The target is an acetyltransferase from Actinomycetes.

Target sequence: MAEKSWQLRQDDRLVGTLTLEEIDMFWSDCRFEPAPAWDDLRPLFAASRDAWVRGDEEAALAADEAIHAEGLILVPDEGGDPITDFLIRINGETARFRH

Starting nanobody, numbered sequentially along the chain: QVQLVETGGGLVQPGGSLRLSCTASGFTIYSYDMRWVRQAPGKGLEWLSGISAYDDETTYADSVKGRFTISRDNAKNTLYLQMNSLQPDDTAVYFCAARSEAAWWGYGRGGADLYWGQGTQVTVSS

The predicted pose of the binder on its target:
Amino acid sequence: MAEKSWQLRQDDRLVGTLTLEEIDMFWSDCRFEPAPAWDDLRPLFAASRDAWVRGDEEAALAADEAIHAEGLILVPDEGGDPITDFLIRINGETARFRH
Amino acid sequence: QVQLVETGGGLVQPGGSLRLSCTASGFTIYSYDMRWVRQAPGKGLEWLSGISAYDDETTYADSVKGRFTISRDNAKNTLYLQMNSLQPDDTAVYFCAARSEAAWWGYGRGGADLYWGQGTQVTVSS
Repeated sequence: MAEKSWQLRQDDRLVGTLTLEEIDMFWSDCRFEPAPAWDDLRPLFAASRDAWVRGDEEAALAADEAIHAEGLILVPDEGGDPITDFLIRINGETARFRH
Repeated sequence: QVQLVETGGGLVQPGGSLRLSCTASGFTIYSYDMRWVRQAPGKGLEWLSGISAYDDETTYADSVKGRFTISRDNAKNTLYLQMNSLQPDDTAVYFCAARSEAAWWGYGRGGADLYWGQGTQVTVSS
């Protein structure tokens, strides 16, 4: 059985790849392998992580909206329609998303 | 401190219905991913249904889809599981569980503890 994986893309740039490791309810918990374009988005995800870690729910939810506004898509490697409406978390080499 | 208490279990005939309740104290269920899980005799844990933090988006295991409905009442800080068309294979201890978004960040993937209730027994028998 092949691993499930997706390309995280912004416009026509590859941000990184997500490989499914576990499903936690509606979350797909993944290994994240960054591509060079990830550097442009890293500060936004770091702000999200920092807000969640310190318990600032208002800032955390605002960061989620800011990330959603970046127009990211998940393109399945095995084919099929891109996922365009999802919530995503990225911390180092780990990620999770839900749709 | 943090506590989840399940109620509403009992004995029901095949084809019957039950509604389980899970009341939380020490935290607000609105900001937690809430879920129902069961453990049948001699078996492992089976995830059944979840409802996401901050909205009412729900998801279900195939085994219960169409028969079970998860919901919550934030004013009562209570999670519900409506179970219809119960069958003998639904006999189990039913647990509610909670995980916050902050816990994922603190432990990375899969490392944060779930908060669990003590469970409520559901028995489906003629």

All structures here are predicted, and every effect on binding is judged from those computed complexes rather than measured.

The first mutant, S52E/W104V, alters CDR2 and CDR3 of the binder, and the modelled interface deteriorates. In the starting design, S52 rests against target F26 and hydrogen-bonds to target R98, while W104 lies across target R89, N91, A95 and R96. With both replaced, the nanobody can no longer be placed reliably. Glutamate may crowd its site, or valine may cover too little surface, but the pair cannot tell us which.

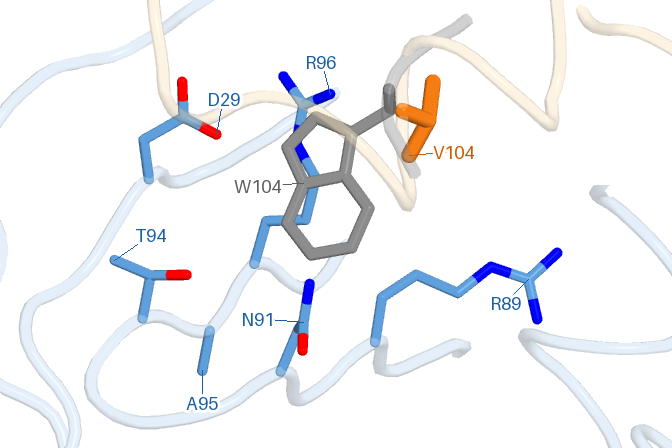
W104V near target R89, N91, A95 and R96, with the old side chain in gray, the new one in orange and target residues in blue. These views use one predicted model apiece and draw its polar contacts as dashes; the text goes by what most predictions agree on, which may be fewer bonds.

With W104D alone, the modelled interface also deteriorates. No dependable binding geometry emerges, even though aspartate looks like a natural partner for target R89 and R96. Arginines can stack against aromatic rings as well as pair with acids, so this patch probably values the broad face of tryptophan above an opposite charge.

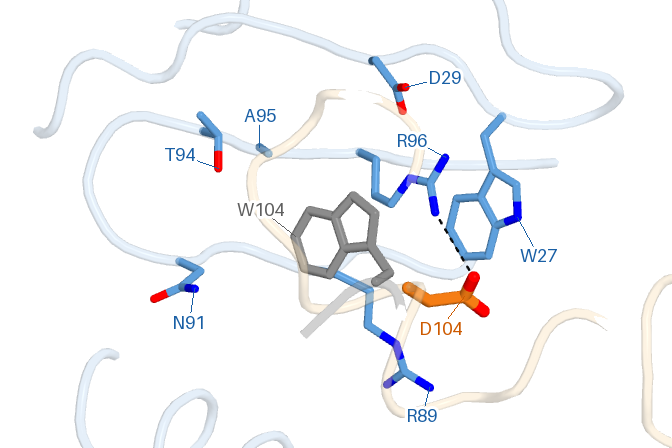
W104D among target W27, R89, N91 and R96.

Y54V, in CDR2, makes the modelled interface worse. The tyrosine packs against target W52, E57 and L61 and also hydrogen-bonds to that glutamate. Valine has neither the ring nor the hydroxyl, which may be why the mutant's position on the target is uncertain.

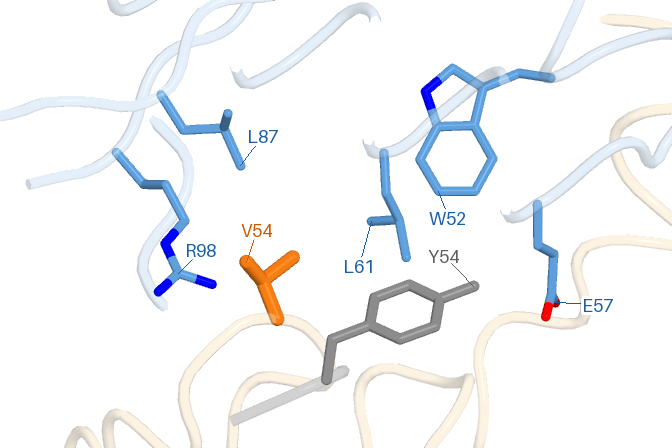
Y54V laid onto the earlier design's pose, beside target W52, E57 and L61.

When Y54K and W104E are made together as Y54K/W104E, the modelled interface deteriorates. On paper the charges match, with lysine near target E57 and glutamate near target R89 and R96. Yet the prediction finds no convincing complex, suggesting that possible salt bridges do not repay the loss of aromatic packing.

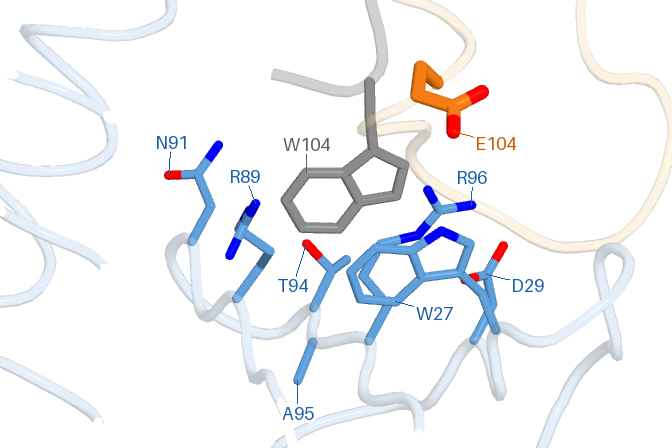
W104E superimposed on the earlier design's pose, with target R89, N91 and R96.

The CDR2 swap I51R weakens the modelled interface. Isoleucine only grazes target F26, so lost contact hardly explains why the mutant lacks a reliable placement. This position usually points into an antibody domain, where a long, charged side chain could disturb the loop's support.

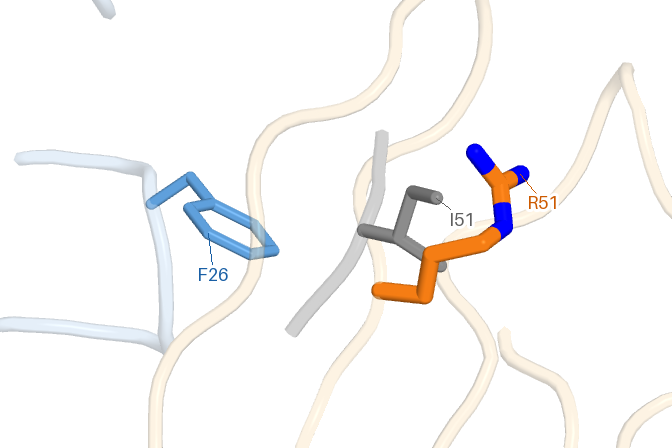
I51R beside target F26.

S52G/D55G removes two CDR2 side chains and leaves the modelled interface about the same. The serine's hydrogen bond and the aspartate's salt bridge to target R98 disappear, and some packing elsewhere loosens. In exchange, binder D33 pairs with target R98 and binder E57 settles against target F26. Neighbours apparently compensate, but with no net gain the starting sequence remains the best design so far.

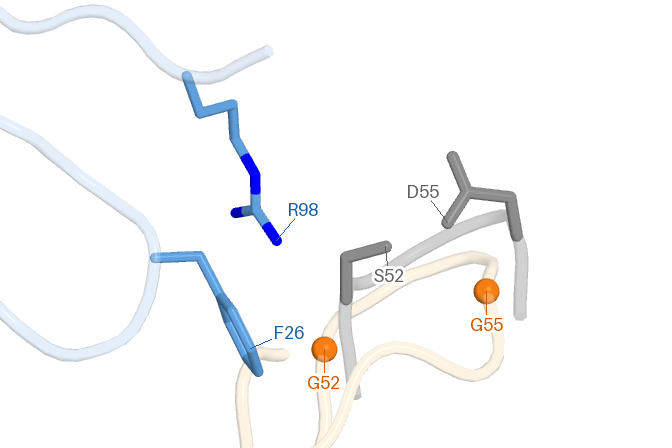
S52G/D55G with target F26 and R98.

The modelled interface deteriorates with I51L. Leucine matches isoleucine in size and hydrophobicity, yet the binding geometry becomes uncertain. The faint original contact with target F26 again offers little explanation; perhaps isoleucine's branching close to the backbone helps hold CDR2 in shape.

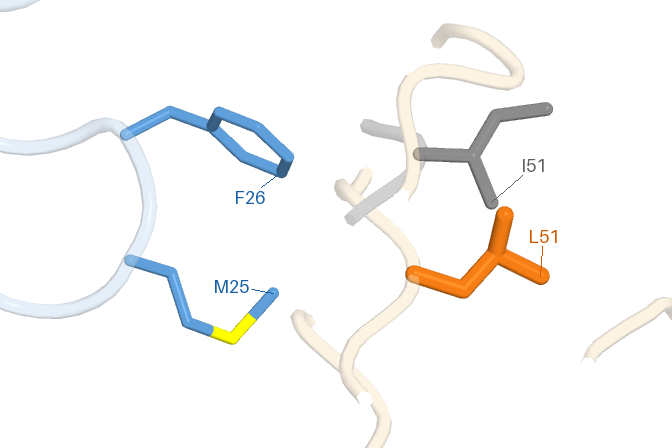
I51L near target M25 and F26.

Putting tryptophan into CDR2 with S52W gives a poorer modelled interface. Serine fits beside target F26 while hydrogen-bonding to target R98, whereas the mutant has no well-defined docking. Since glycine is tolerated here as part of a pair, excess bulk is a likelier cause than the missing hydroxyl.

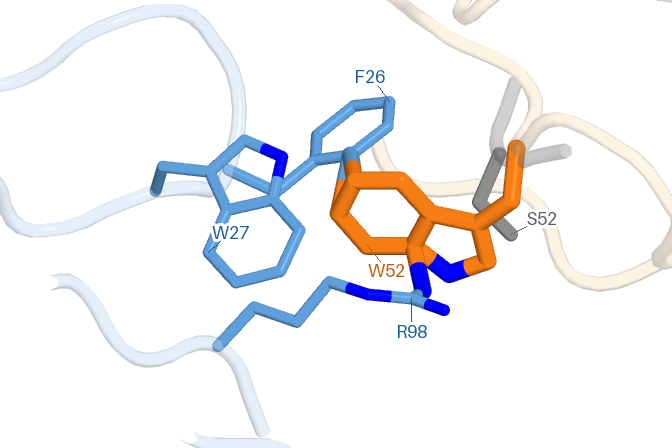
S52W next to target F26, W27 and R98.

Y54E/E101L changes CDR2 and CDR3 together, and the modelled interface deteriorates. Both original residues lean on target W52, and binder E101 also forms a salt bridge with target R89. The mutant yields no trustworthy complex. Losing the tyrosine ring, bringing an acid near target E57 and removing the partner of target R89 could each contribute.

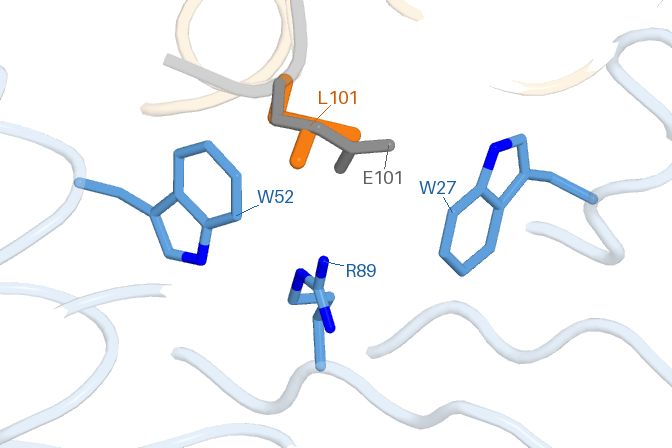
E101L laid onto the earlier design's pose, near target W27, W52 and R89.

After R99I, in CDR3, the modelled interface is worse. The arginine has mixed surroundings, forming a salt bridge with target D24 while sitting near the like charge of target R96. Isoleucine can neither attract nor repel, and the nanobody's placement becomes unclear. The salt bridge seems to be worth more than the repulsion costs.

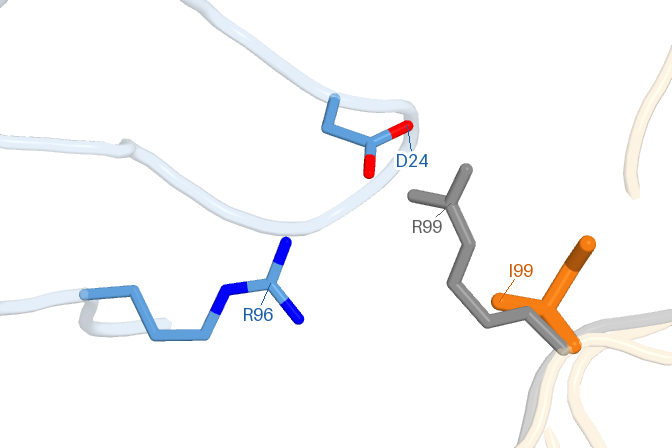
R99I with target D24 and R96.

D33E lengthens an acidic CDR1 side chain by one carbon, and the modelled interface improves. Aspartate touches target M25 and F26 and hydrogen-bonds to target W27. Glutamate keeps the F26 and W27 interactions, while binder W104 gains contact with target I90. The extra reach may let the nanobody seat more comfortably, although the local contacts show no obvious gain. This mutant becomes the best design so far.

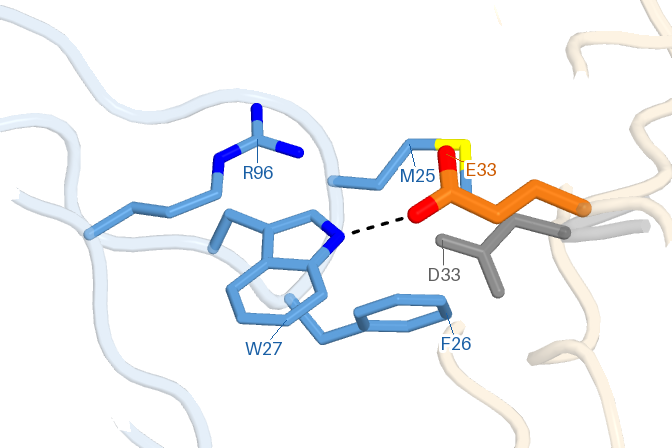
D33E beside target M25, F26 and W27.

Adding the CDR3 swaps E101D/W104L to that design makes the modelled interface deteriorate. Aspartate still touches target W52 but loses the salt bridge to target R89. Leucine meets target W27 instead of the broad patch that tryptophan covers. The nanobody shifts, and a salt bridge gained between binder E57 and target R98 does not make up the difference. Either smaller side chain could be responsible.

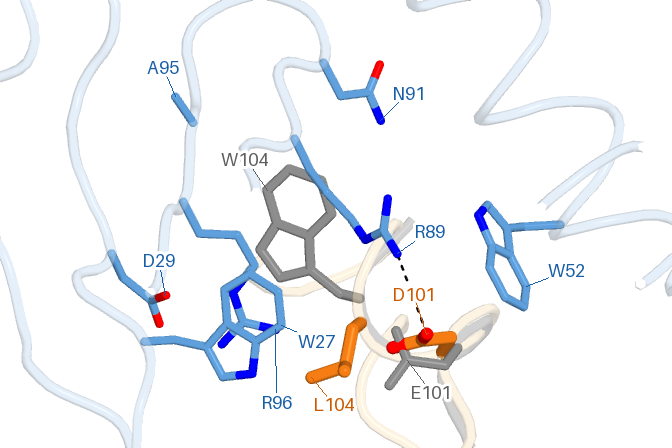
E101D/W104L among target W27, W52, R89 and R96.

Reversing a CDR1 charge with R35D worsens the modelled interface. Both side chains contact target M25, but only arginine forms a salt bridge with target D24, which aspartate would be expected to repel. The effects spread: binder Y30 and V37 gain contacts, while binder Y54 loses its hydrogen bond to target E57 and binder D55 its salt bridge to target R98.

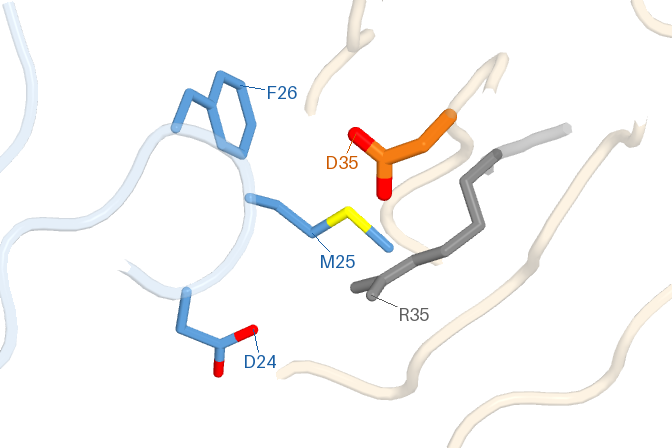
R35D near target D24, M25 and F26.

With W104E on the D33E background, the modelled interface deteriorates sharply. Here tryptophan spans target R89, I90, N91, T94, A95 and R96, and glutamate leaves no credible bound arrangement. As with aspartate, a negative charge appears unable to stand in for a large, flat ring.

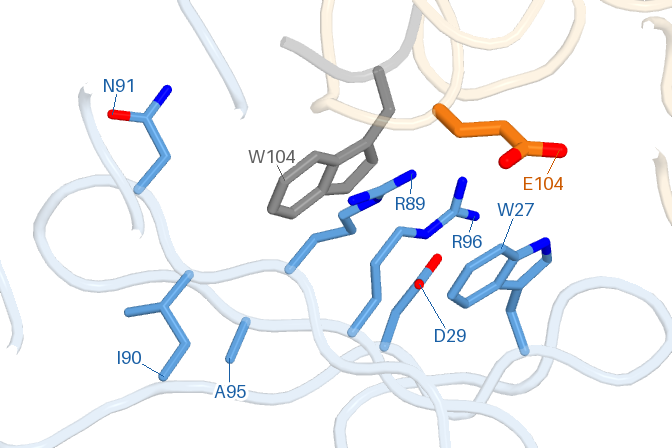
W104E with target R89, I90, N91, A95 and R96.

S52Y, in CDR2, leads to a poorer modelled interface. Tyrosine reaches target F26, W27 and R98, where serine in the best design so far rests only on F26. Meanwhile binder W104 loses its contact with target I90. A bulky residue may gain local contacts at the expense of the fit elsewhere, consistent with the tryptophan result at this position.

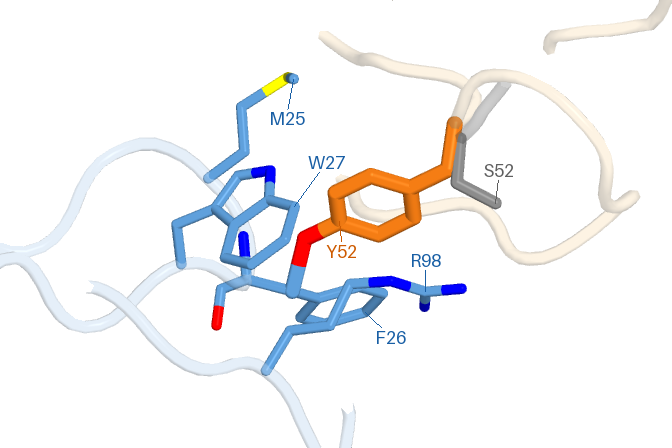
S52Y beside target F26, W27 and R98.

G106L adds a side chain in CDR3, and the modelled interface improves greatly. Glycine has no lasting contact with the target, whereas leucine lies against target V53, plausibly burying an exposed hydrophobic spot. Other contacts appear too: binder E33 packs against target W27, binder W105 reaches target S48, and binder R109 forms a salt bridge with target E21. The best design so far now carries D33E/G106L.

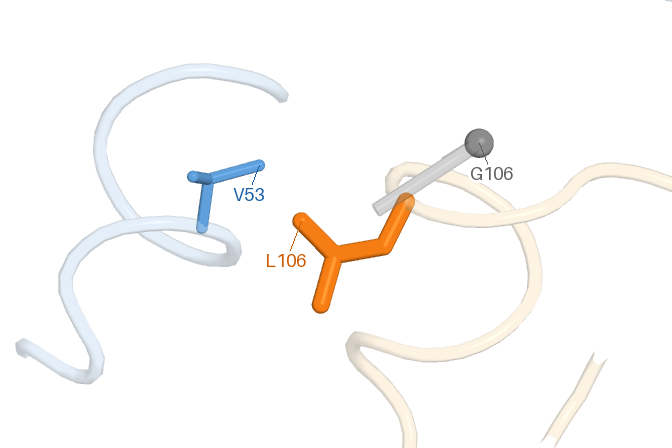
G106L next to target V53.

The CDR1 swap R35V causes a large deterioration in the modelled interface. In this background arginine's only steady contact is with target M25, and valine keeps it. Binder S31 and W105 even gain hydrogen bonds, so the contacts do not explain the result. Arginine's length, or its charge in the vicinity of target D24, may matter even without a stable salt bridge.

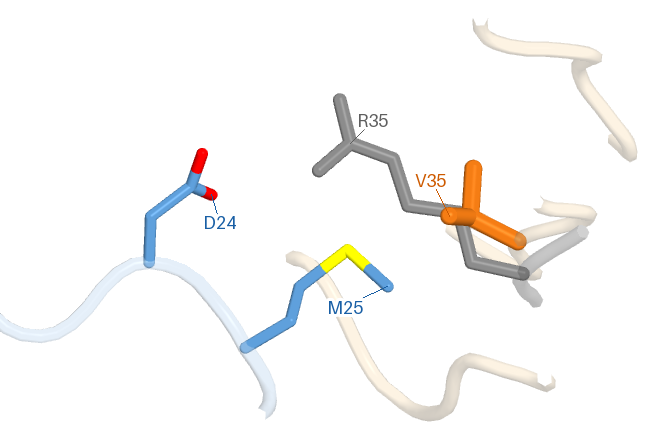
R35V with target D24 and M25.

With E57L/W105Y, spanning CDR2 and CDR3, the modelled interface improves. Binder E57 only brushes target F26, R98 and H99, while leucine sits against F26 and R98, whose ring and aliphatic stem should suit a nonpolar neighbour. Tyrosine keeps the tryptophan's contacts with target R49, W52, R89 and N91, giving up S48 and I90 but adding V53. Binder A53 also gains a backbone hydrogen bond to target R98. Neither swap is tested alone, so the gain belongs to the pair, and both are carried forward.

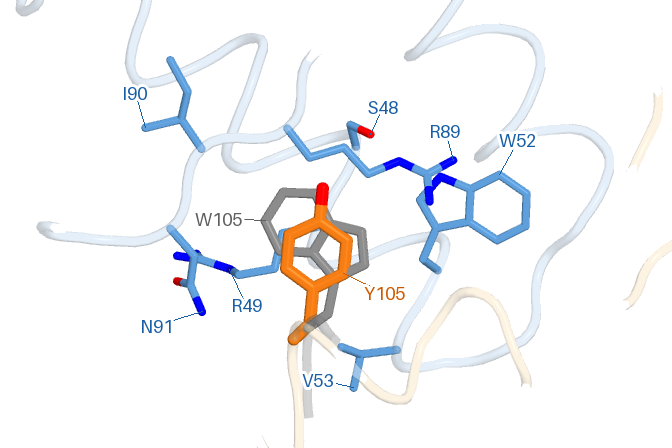
W105Y among target R49, W52, V53, R89 and N91.

W104T, in CDR3, makes the modelled interface much worse. The tryptophan still covers the target strands carrying R89 to N91 and T94 to R96, and with threonine the nanobody finds no reliable seat. Threonine is small but uncharged, which points to lost ring surface as the common thread among the swaps at this position.

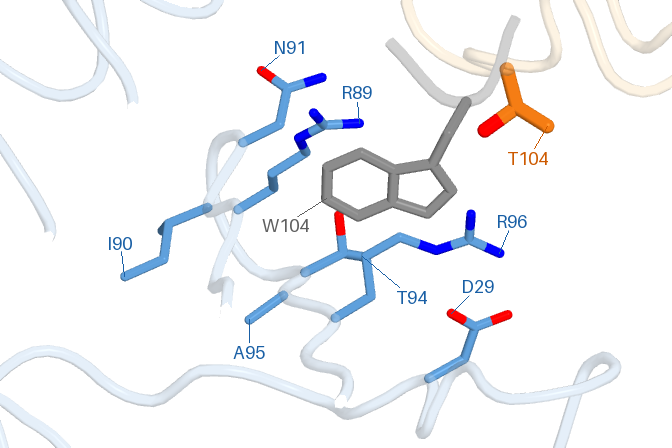
W104T overlaid on the earlier design's pose, with target R89, I90, N91, T94, A95 and R96.

The best design overall is D33E/E57L/W105Y/G106L. Its modelled interface is far better than that of the start and is predicted with confidence.

Final sequence: QVQLVETGGGLVQPGGSLRLSCTASGFTIYSYEMRWVRQAPGKGLEWLSGISAYDDLTTYADSVKGRFTISRDNAKNTLYLQMNSLQPDDTAVYFCAARSEAAWYLYGRGGADLYWGQGTQVTVSS

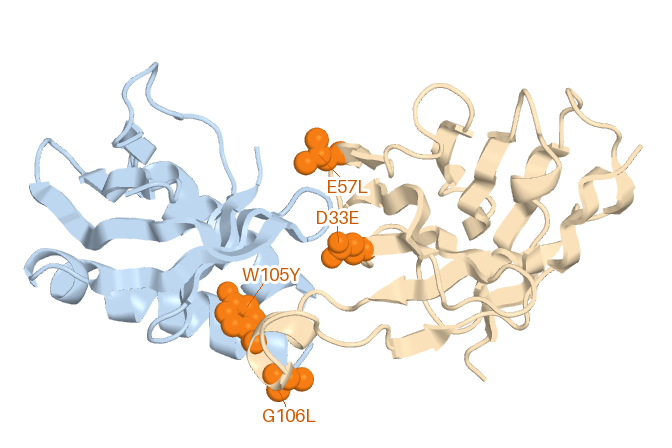
The whole final complex, with the target in pale blue, the binder in pale orange and the side chains that differ from the start as orange spheres.

Against this target, the predictions favor aromatic anchors on the binder. The clearest is W104, lying over the target strands around R89 and R96. Y54 supplies a ring for target W52 and L61 and a hydroxyl for target E57, while binder position 105 accommodates tryptophan or tyrosine between target W52 and R89. Nonpolar side chains are favored around these anchors: L106 against target V53, and L57 against target F26 and R98, the latter supported only in combination with Y105.

Among the binder's charged positions, the predictions prefer glutamate to aspartate at 33, beside target M25 and F26, and arginine at both 35 and 99, near target M25 and D24. Binder E101 reaches target R89 and seems worth keeping, though it is only ever changed alongside another residue. In CDR2, the models favor isoleucine at 51 and a small residue at 52.

The changes they disfavor are shrinking the binder's rings at 54 or 104, adding bulk at 52, replacing I51 and removing either arginine at 35 or 99. Above all, they argue against trading W104 for an acid simply because the target residues around it are positively charged.